# Fitting a nanobody to the strands and loops of a ParB domain

The surface covered by this nanobody was a patch of short strands and neighbouring loops, with exposed hydrophobic side chains, an aspartate and backbone groups available for hydrogen bonding. It belonged to a ParB N-terminal domain-containing protein from a Halanaerobiaceae bacterium.

Target sequence: MLSALSLFRKPRYKSFSEEVNGRKLISRSYKGTRPIDVNKVVGSVGRCQNGQKECIDKHSQRYQNIKKALQNLQVLPAIKVYVLDNEYYIVDGHHRVEASKEVGVEFLDAEIIEFKYH

Starting nanobody, 117 residues: QVQLQESGGGLVQAGGSLRLSCKASGIIFRKYTMTWYRQAPGKERELVALITIGGAANTVDSVKGRFTISRDNVQNTVYLEMNNLKPEDTAVYYCNARRYSTREDYWGQGTQVTVSS

Computed backbone of the complex, before any changes:
């Protein structure tokens, strides 16, 4: 029961497509690369959404290598996100975001596209 | 000629503050990841804080909330603001500039920080 109860306390990843469904696009802006606070990552554009179950295998060698790199503050490639209403949605970099949250790394470089809707 | 010159070290009472600076010359500073390391006597050199070319600034857990890394790309300088210093922070602090695309790695000579109890 520990894992199930702890999952109820974690933010669920929102779906970008669901958040903008039925809204009218105002603008789409490339913001380049800048640091983002991983704790403002609330959702995903891809398959890591609509549930409490992790979309990534945290036991995989890929995840463990990324986690180890972040524990040592090694520089990793920038993630990719959309911004909607000052919140971030992952396009690419789900392992980096999840591993950063787990090890306590607060900031990642991200390539940002900002969306505004009515 | 690449040079990294640390300054701002010294002797300080526990609970005190210091600001370390590292001025770089001979590089295009904004293209380098800047890192502070420290080495206490008889210990291995350890990472303290890192700031990327994009500006993502992170510290290790042992100094989180007490130390802040920042950079000034106009003055070609990286800073380490150290607050609430403890005797275990006593070490030589080294500035490192790393550019991953060219695999360049440069080190300063270090500055001594001594925290008295």
């Amino acid at each position: 029961m520990l894992s199930a109860l702890s999952l109820f306390r974690k933010p669920r990843y929102k779906s970008f497509s669901e958040e903008v469904n039925g809204r009218k696009l105002i603008s789409r802006s490339y913001k380049g690369t800048r640091p983002i606070d991983v704790n403002k990552v609330v959702g995903s554009v891809g398959r890591c959404q609509n549930g409490q179950k992790e979309c990534i295998d945290k036991h995989s060698q890929r995840y463990q290598n990324i986690k180890k790199a972040l524990q040592n503050l090694q520089v990793l490639p920038a993630i990719k996100v959309y911004v909607l209403d000052n919140e971030y949605y992952i396009v690419d970099g789900h392992h980096r975001v999840e591993a950063s949250k787990e090890v306590g790394v607060e900031f990642l470089d991200a390539e940002i596209i900002e969306f505004k809707y009515h | 000629q690449v040079q990294l010159q640390e300054s701002g070290g010294g002797l300080v009472q526990a609970g005190g503050s210091l600001r370390l600076s590292c001025k770089a010359s001979g590089i295009i500073f904004r293209k380098y990841t800047m890192t502070w390391y420290r080495q206490a006597p008889g210990k291995e050199r350890e990472l303290v804080a890192l700031i990327t070319i994009g500006g993502a600034a992170n510290t290790v857990d042992s100094v989180k909330g007490r130390f802040t890394i920042s950079r000034d790309n106009v003055q070609n300088t990286v800073y380490l603001e150290m607050n609430n210093l403890k005797p275990e922070d006593t070490a030589v602090y080294y500035c490192n500039a790393r550019r991953y695309s060219t695999r360049e790695d440069y080190w300063g000579q270090g500055t001594q920080v001594t925290v008295s109890s």

Every structure and binding outcome here came from computer models, with nothing measured in the lab. Residues are numbered sequentially along each chain, without an antibody numbering scheme. A script chose the swaps, all in the binder, and each design was built on and compared with the best one so far, called the baseline.

## CDR1 and CDR2 around the target's V75 and D109

The first design combined I28T, T33A and G54E. In CDR1, I28 had no consistent contact and the binder's T33 rested against the target's V75, while G54 in CDR2 grazed the target's R34, P35 and D109. The variant was predicted to perform far worse than the baseline and could not be placed reliably on the target. Trimming a V75 contact or bringing a glutamate near the acidic D109 could have hurt, but the effects could not be separated.

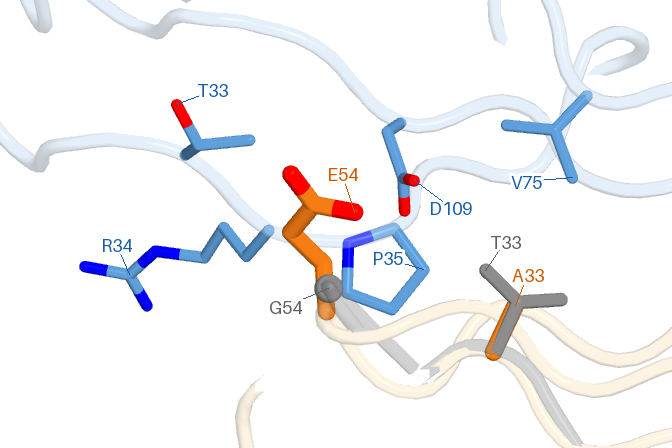
Binder swaps G54E and T33A, overlaid on the earlier pose near target T33, R34, P35, V75 and D109, with old side chains gray, new ones orange and target residues blue. Each close-up shows one of several predicted models, with close polar atoms joined by dashes; a bond that most other predictions lack is treated as absent in the text.

Next came T52S alone. This CDR2 threonine leaned on the target's V75 and hydrogen-bonded to its D109. Following the swap, the binder was predicted to bind more weakly. Serine kept the hydrogen bond but lost the V75 contact, suggesting that threonine's methyl group was useful in this setting.

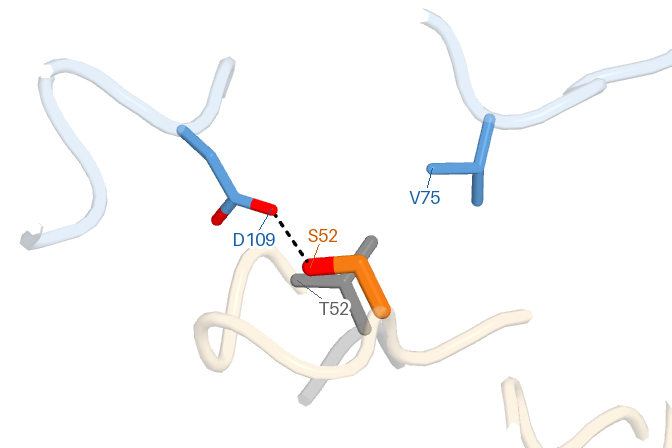
T52S beside the target's V75 and D109.

Another design joined T52S with G55R and R99L. Besides T52's contacts with V75 and D109, the binder's G55 brushed the target's P35 and D109, and R99 in CDR3 had no regular partner. Relative to the baseline, predicted binding was far worse. No dependable pose emerged. Arginine may have been too bulky for the glycine's place, though nothing isolated its effect.

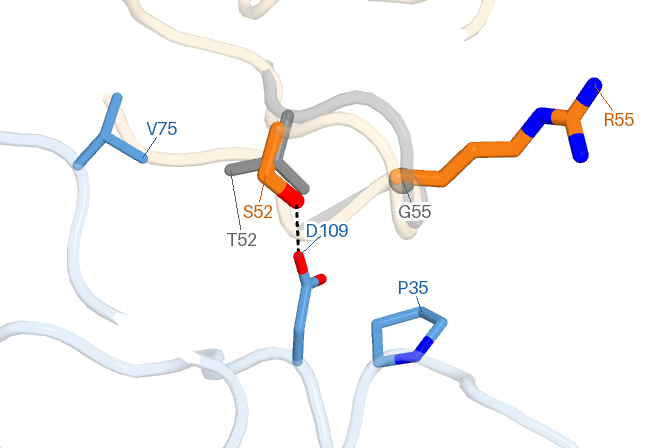
T52S and G55R near the target's P35, V75 and D109.

T52H put an imidazole ring in place of the threonine that bridged the target's V75 and D109. Predicted affinity was severely compromised, and the binder's placement became uncertain. Histidine can hydrogen-bond, but its ring was probably too large for this spot.

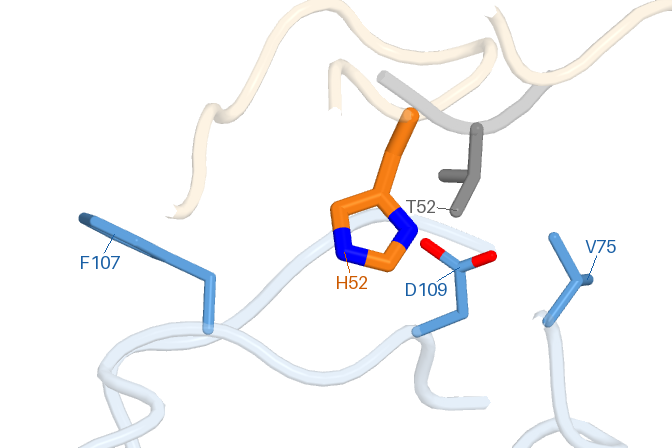
T52H among the target's V75, F107 and D109.

T33D changed the binder's CDR1 threonine that lay against the target's V75. This variant fared much worse than the baseline in the predictions, with no trustworthy pose. A carboxylate is costly to strip of water, and a valine neighbour would offer little in return.

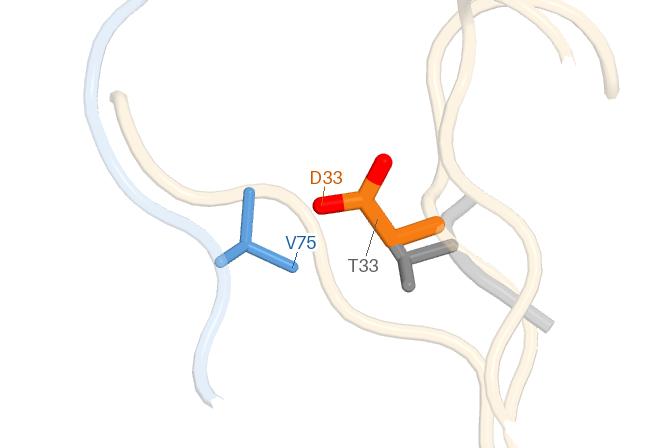
The binder's T33D next to the target's V75.

## CDR2 between the target's L73 and P35

L50P replaced a leucine at the base of CDR2 that touched both L73 and V75 of the target. Following this swap, modelled binding was far weaker, and no convincing complex formed. Proline lacks a backbone NH, so it may have disturbed the binder's strand as well as removing hydrophobic contact.

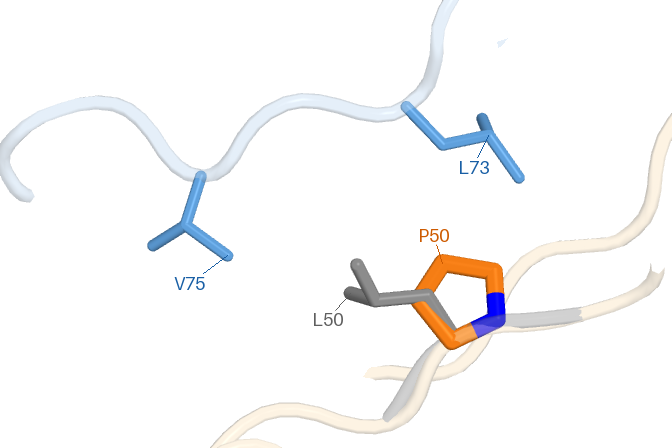
L50P overlaid on the earlier pose, by the target's L73 and V75.

L50V, G54V and D105E arrived together. The binder's L50 spanned the target's L73 and V75, G54 only skimmed R34, P35 and D109, and D105 in CDR3 made no lasting contact. The trio was predicted to bind better and became the baseline.

V50 kept only the L73 contact, V54 settled against the target's T33, R34, P35 and D109, and E105 stayed clear of the interface. The binder's A56 lost its contact with the target's L108 and its backbone hydrogen bond to D109. New packing at position 54 was a plausible source of the gain, although no swap was tested alone.

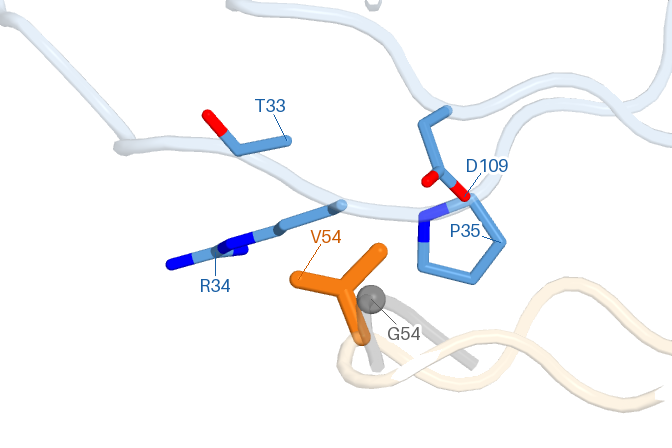
G54V with the target's T33, R34, P35 and D109.

On this baseline, T52V exchanged a hydroxyl for a methyl group. The threonine had touched the target's V75 and D109 and hydrogen-bonded to the latter. Predicted affinity fell sharply, and the pose could no longer be trusted. Since valine is nearly the same shape, the likely cause was the loss of D109's hydrogen-bond partner.

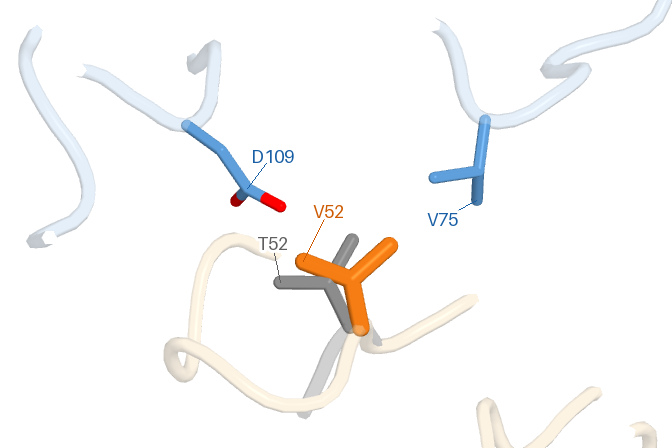
T52V overlaid on the earlier pose, beside the target's V75 and D109.

## The CDR2 turn and the target's P35 and F107

A56L enlarged a binder alanine that sat against the target's P35 and F107. The variant was predicted to perform far below the baseline and had no reliable placement. Hydrophobic neighbours might seem to suit leucine, but there was probably too little room so close to the target's backbone.

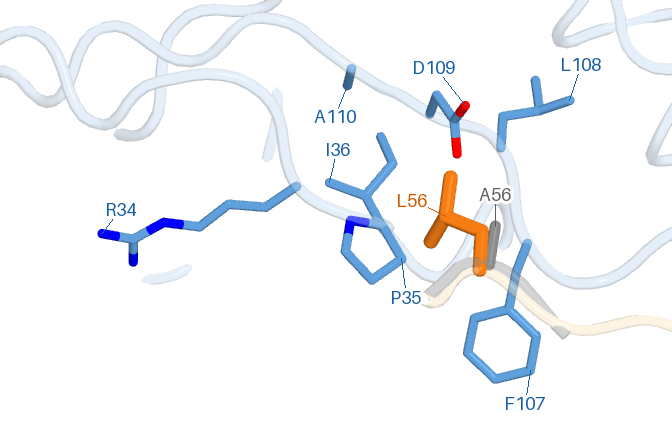
A56L overlaid on the earlier pose, near the target's P35, F107, L108 and D109.

G55D added an acidic side chain where the binder's glycine just reached the target's P35. With it, the binder was expected to bind much more weakly, and its position was unresolved. That faint contact did not explain the loss. The turn may have needed glycine's flexibility, which would also fit the earlier design containing G55R.

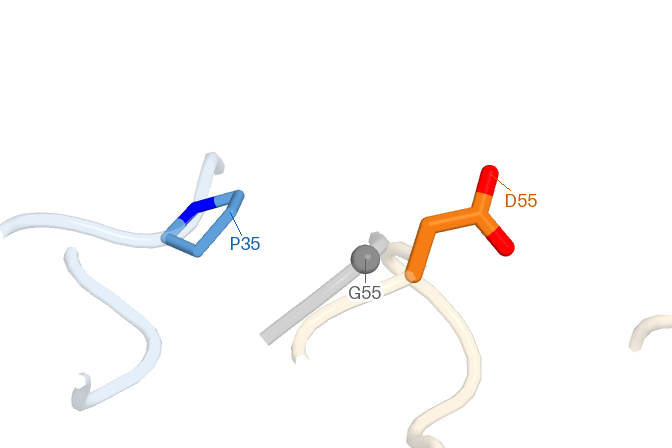
G55D near the target's P35.

A56P returned to the alanine next to the target's P35 and F107. Relative to the baseline, it was predicted to bind far worse. No credible pose was found, perhaps because proline's ring constrained the loop or crowded the target's strand.

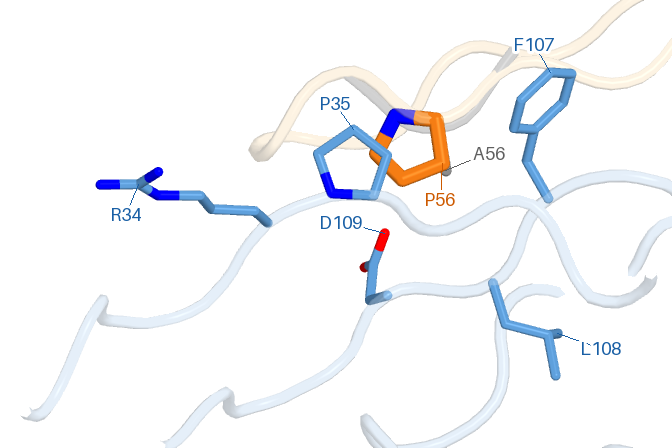
A56P overlaid on the earlier pose, near the target's P35, F107, L108 and D109.

## CDR2 across the target's L73, V75 and D109

T52S was then tried in the background carrying V50, V54 and E105, where the threonine contacted the target's V75 and D109 and hydrogen-bonded to D109. Predicted affinity improved, and this design became the baseline.

This time serine kept both the hydrogen bond and the V75 contact. The binder's framework L47 also gained contact with the target's N72, while Y100 in CDR3 let go of V75. The same swap had given the opposite result earlier, so the neighbouring changes may have shifted the loop into a position that suited the smaller residue.

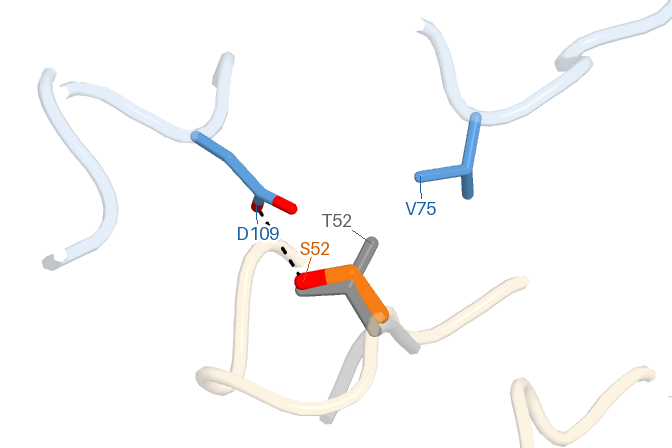
T52S between the target's V75 and D109.

The next design combined V54K, A57S and T59Q. The binder's V54 lay against the target's T33, R34, P35 and D109, while A57 lightly touched F107 and T59 grazed L73. It performed far worse than the baseline in the predictions and lacked a dependable pose. Lysine could have spoiled the valine's fit and put positive charge near R34, but the other swaps may have contributed.

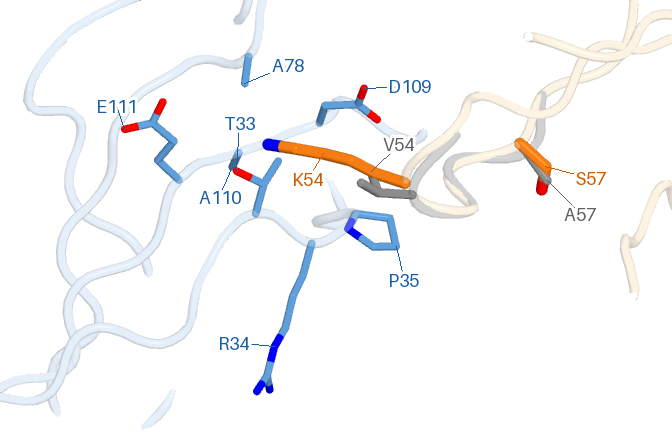
V54K and A57S overlaid on the earlier pose, with target residues including T33, R34, P35 and D109.

V50G removed the binder side chain resting on the target's L73. Following the swap, predicted binding was far weaker. Glycine hardly reached L73, and the target's V75 lost contact with S52 while gaining it with the binder's T33. The swap probably left a gap in the hydrophobic packing and may have loosened the strand.

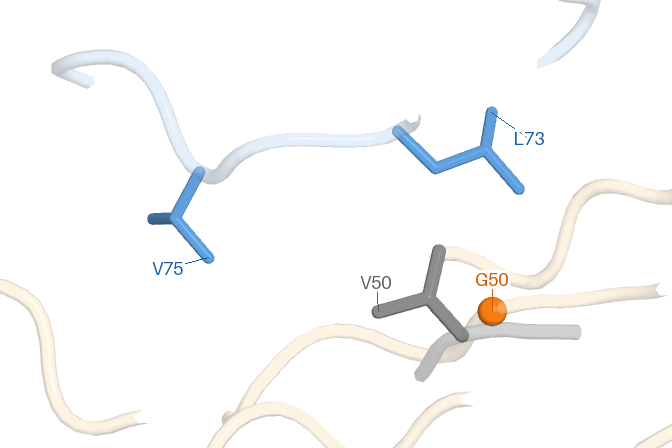
V50G near the target's L73 and V75.

## The target's L108–D109 strand and the binder's CDR1

A56S added a hydroxyl to the binder alanine bordering the target's P35 and F107. It was predicted to bind better than the baseline and was carried forward. S56 contacted F107 and L108 and hydrogen-bonded to the backbone of L108 and D109, as well as to D109's side chain. Unlike leucine or proline, serine appeared both to fit the space and to satisfy the polar groups lining it.

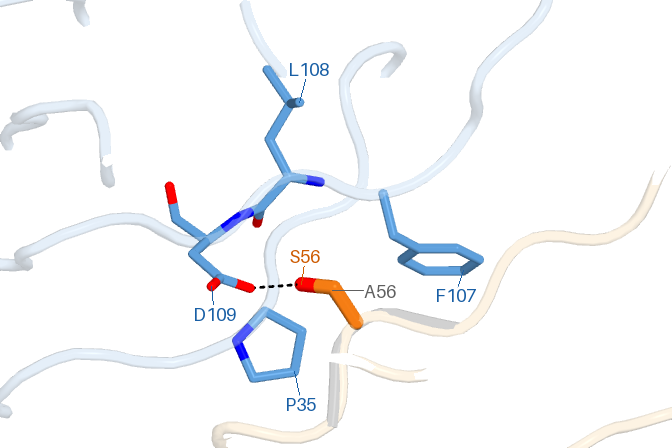
A56S with the target's P35, F107, L108 and D109.

R30K exchanged one basic residue for another in CDR1, where the arginine had no consistent target contact. Predicted affinity was essentially unaltered, so the baseline stayed. Lysine also remained out of contact, which probably explained the small difference.

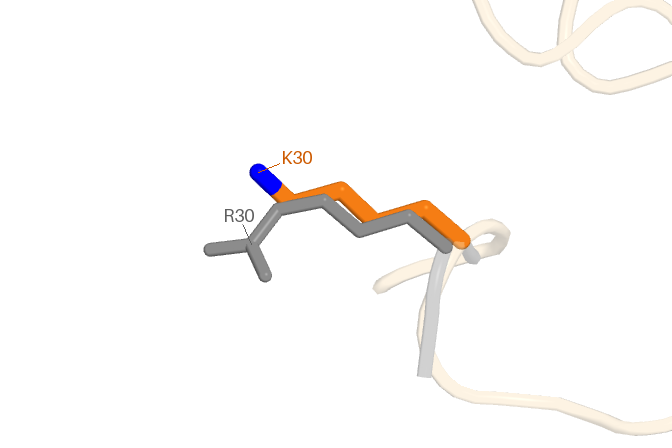
R30K, with no target residue close enough to be drawn.

## What this surface wants

The best design carried L50V, T52S, G54V, A56S and D105E. It was predicted to bind far better than the starting nanobody, with a confidently modelled interface.

Final sequence: QVQLQESGGGLVQAGGSLRLSCKASGIIFRKYTMTWYRQAPGKERELVAVISIVGSANTVDSVKGRFTISRDNVQNTVYLEMNNLKPEDTAVYYCNARRYSTREEYWGQGTQVTVSS

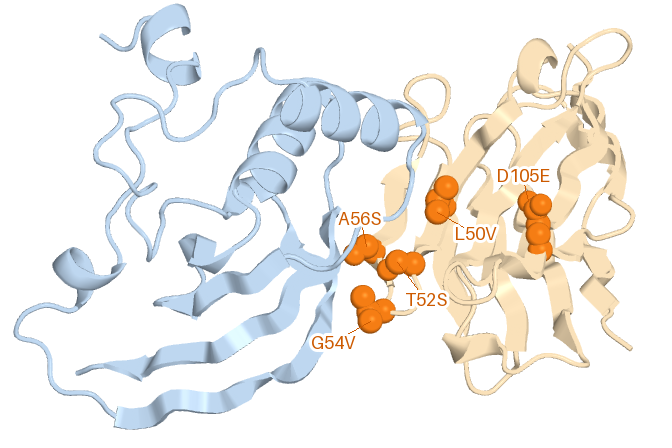
The final complex, with the target pale blue, the binder pale orange and side chains that differ from the start as orange spheres.

The predictions favored an interface carried by CDR2, with compact hydrophobic residues and small hydroxyl-bearing ones. The binder's V50 covered the target's L73, and V54 met its T33, R34 and D109, although these valines were only introduced together. Position 52 needed a small hydrogen-bond partner for D109, with serine preferred over threonine only in the later background. Position 56 favored serine against the L108–D109 strand.

Three binder residues that were never varied completed the modelled interface. L47 touched the target's N72 and L73, N58 contacted L73 and hydrogen-bonded to the backbone of E106 and F107, and K64 hydrogen-bonded to the backbone of G104.

The predictions argued against glycine or proline at binder position 50, histidine or valine at 52, leucine or proline at 56, and aspartate at 33 or 55. Charged residues at 54 also looked unfavorable, though they appeared only alongside other swaps.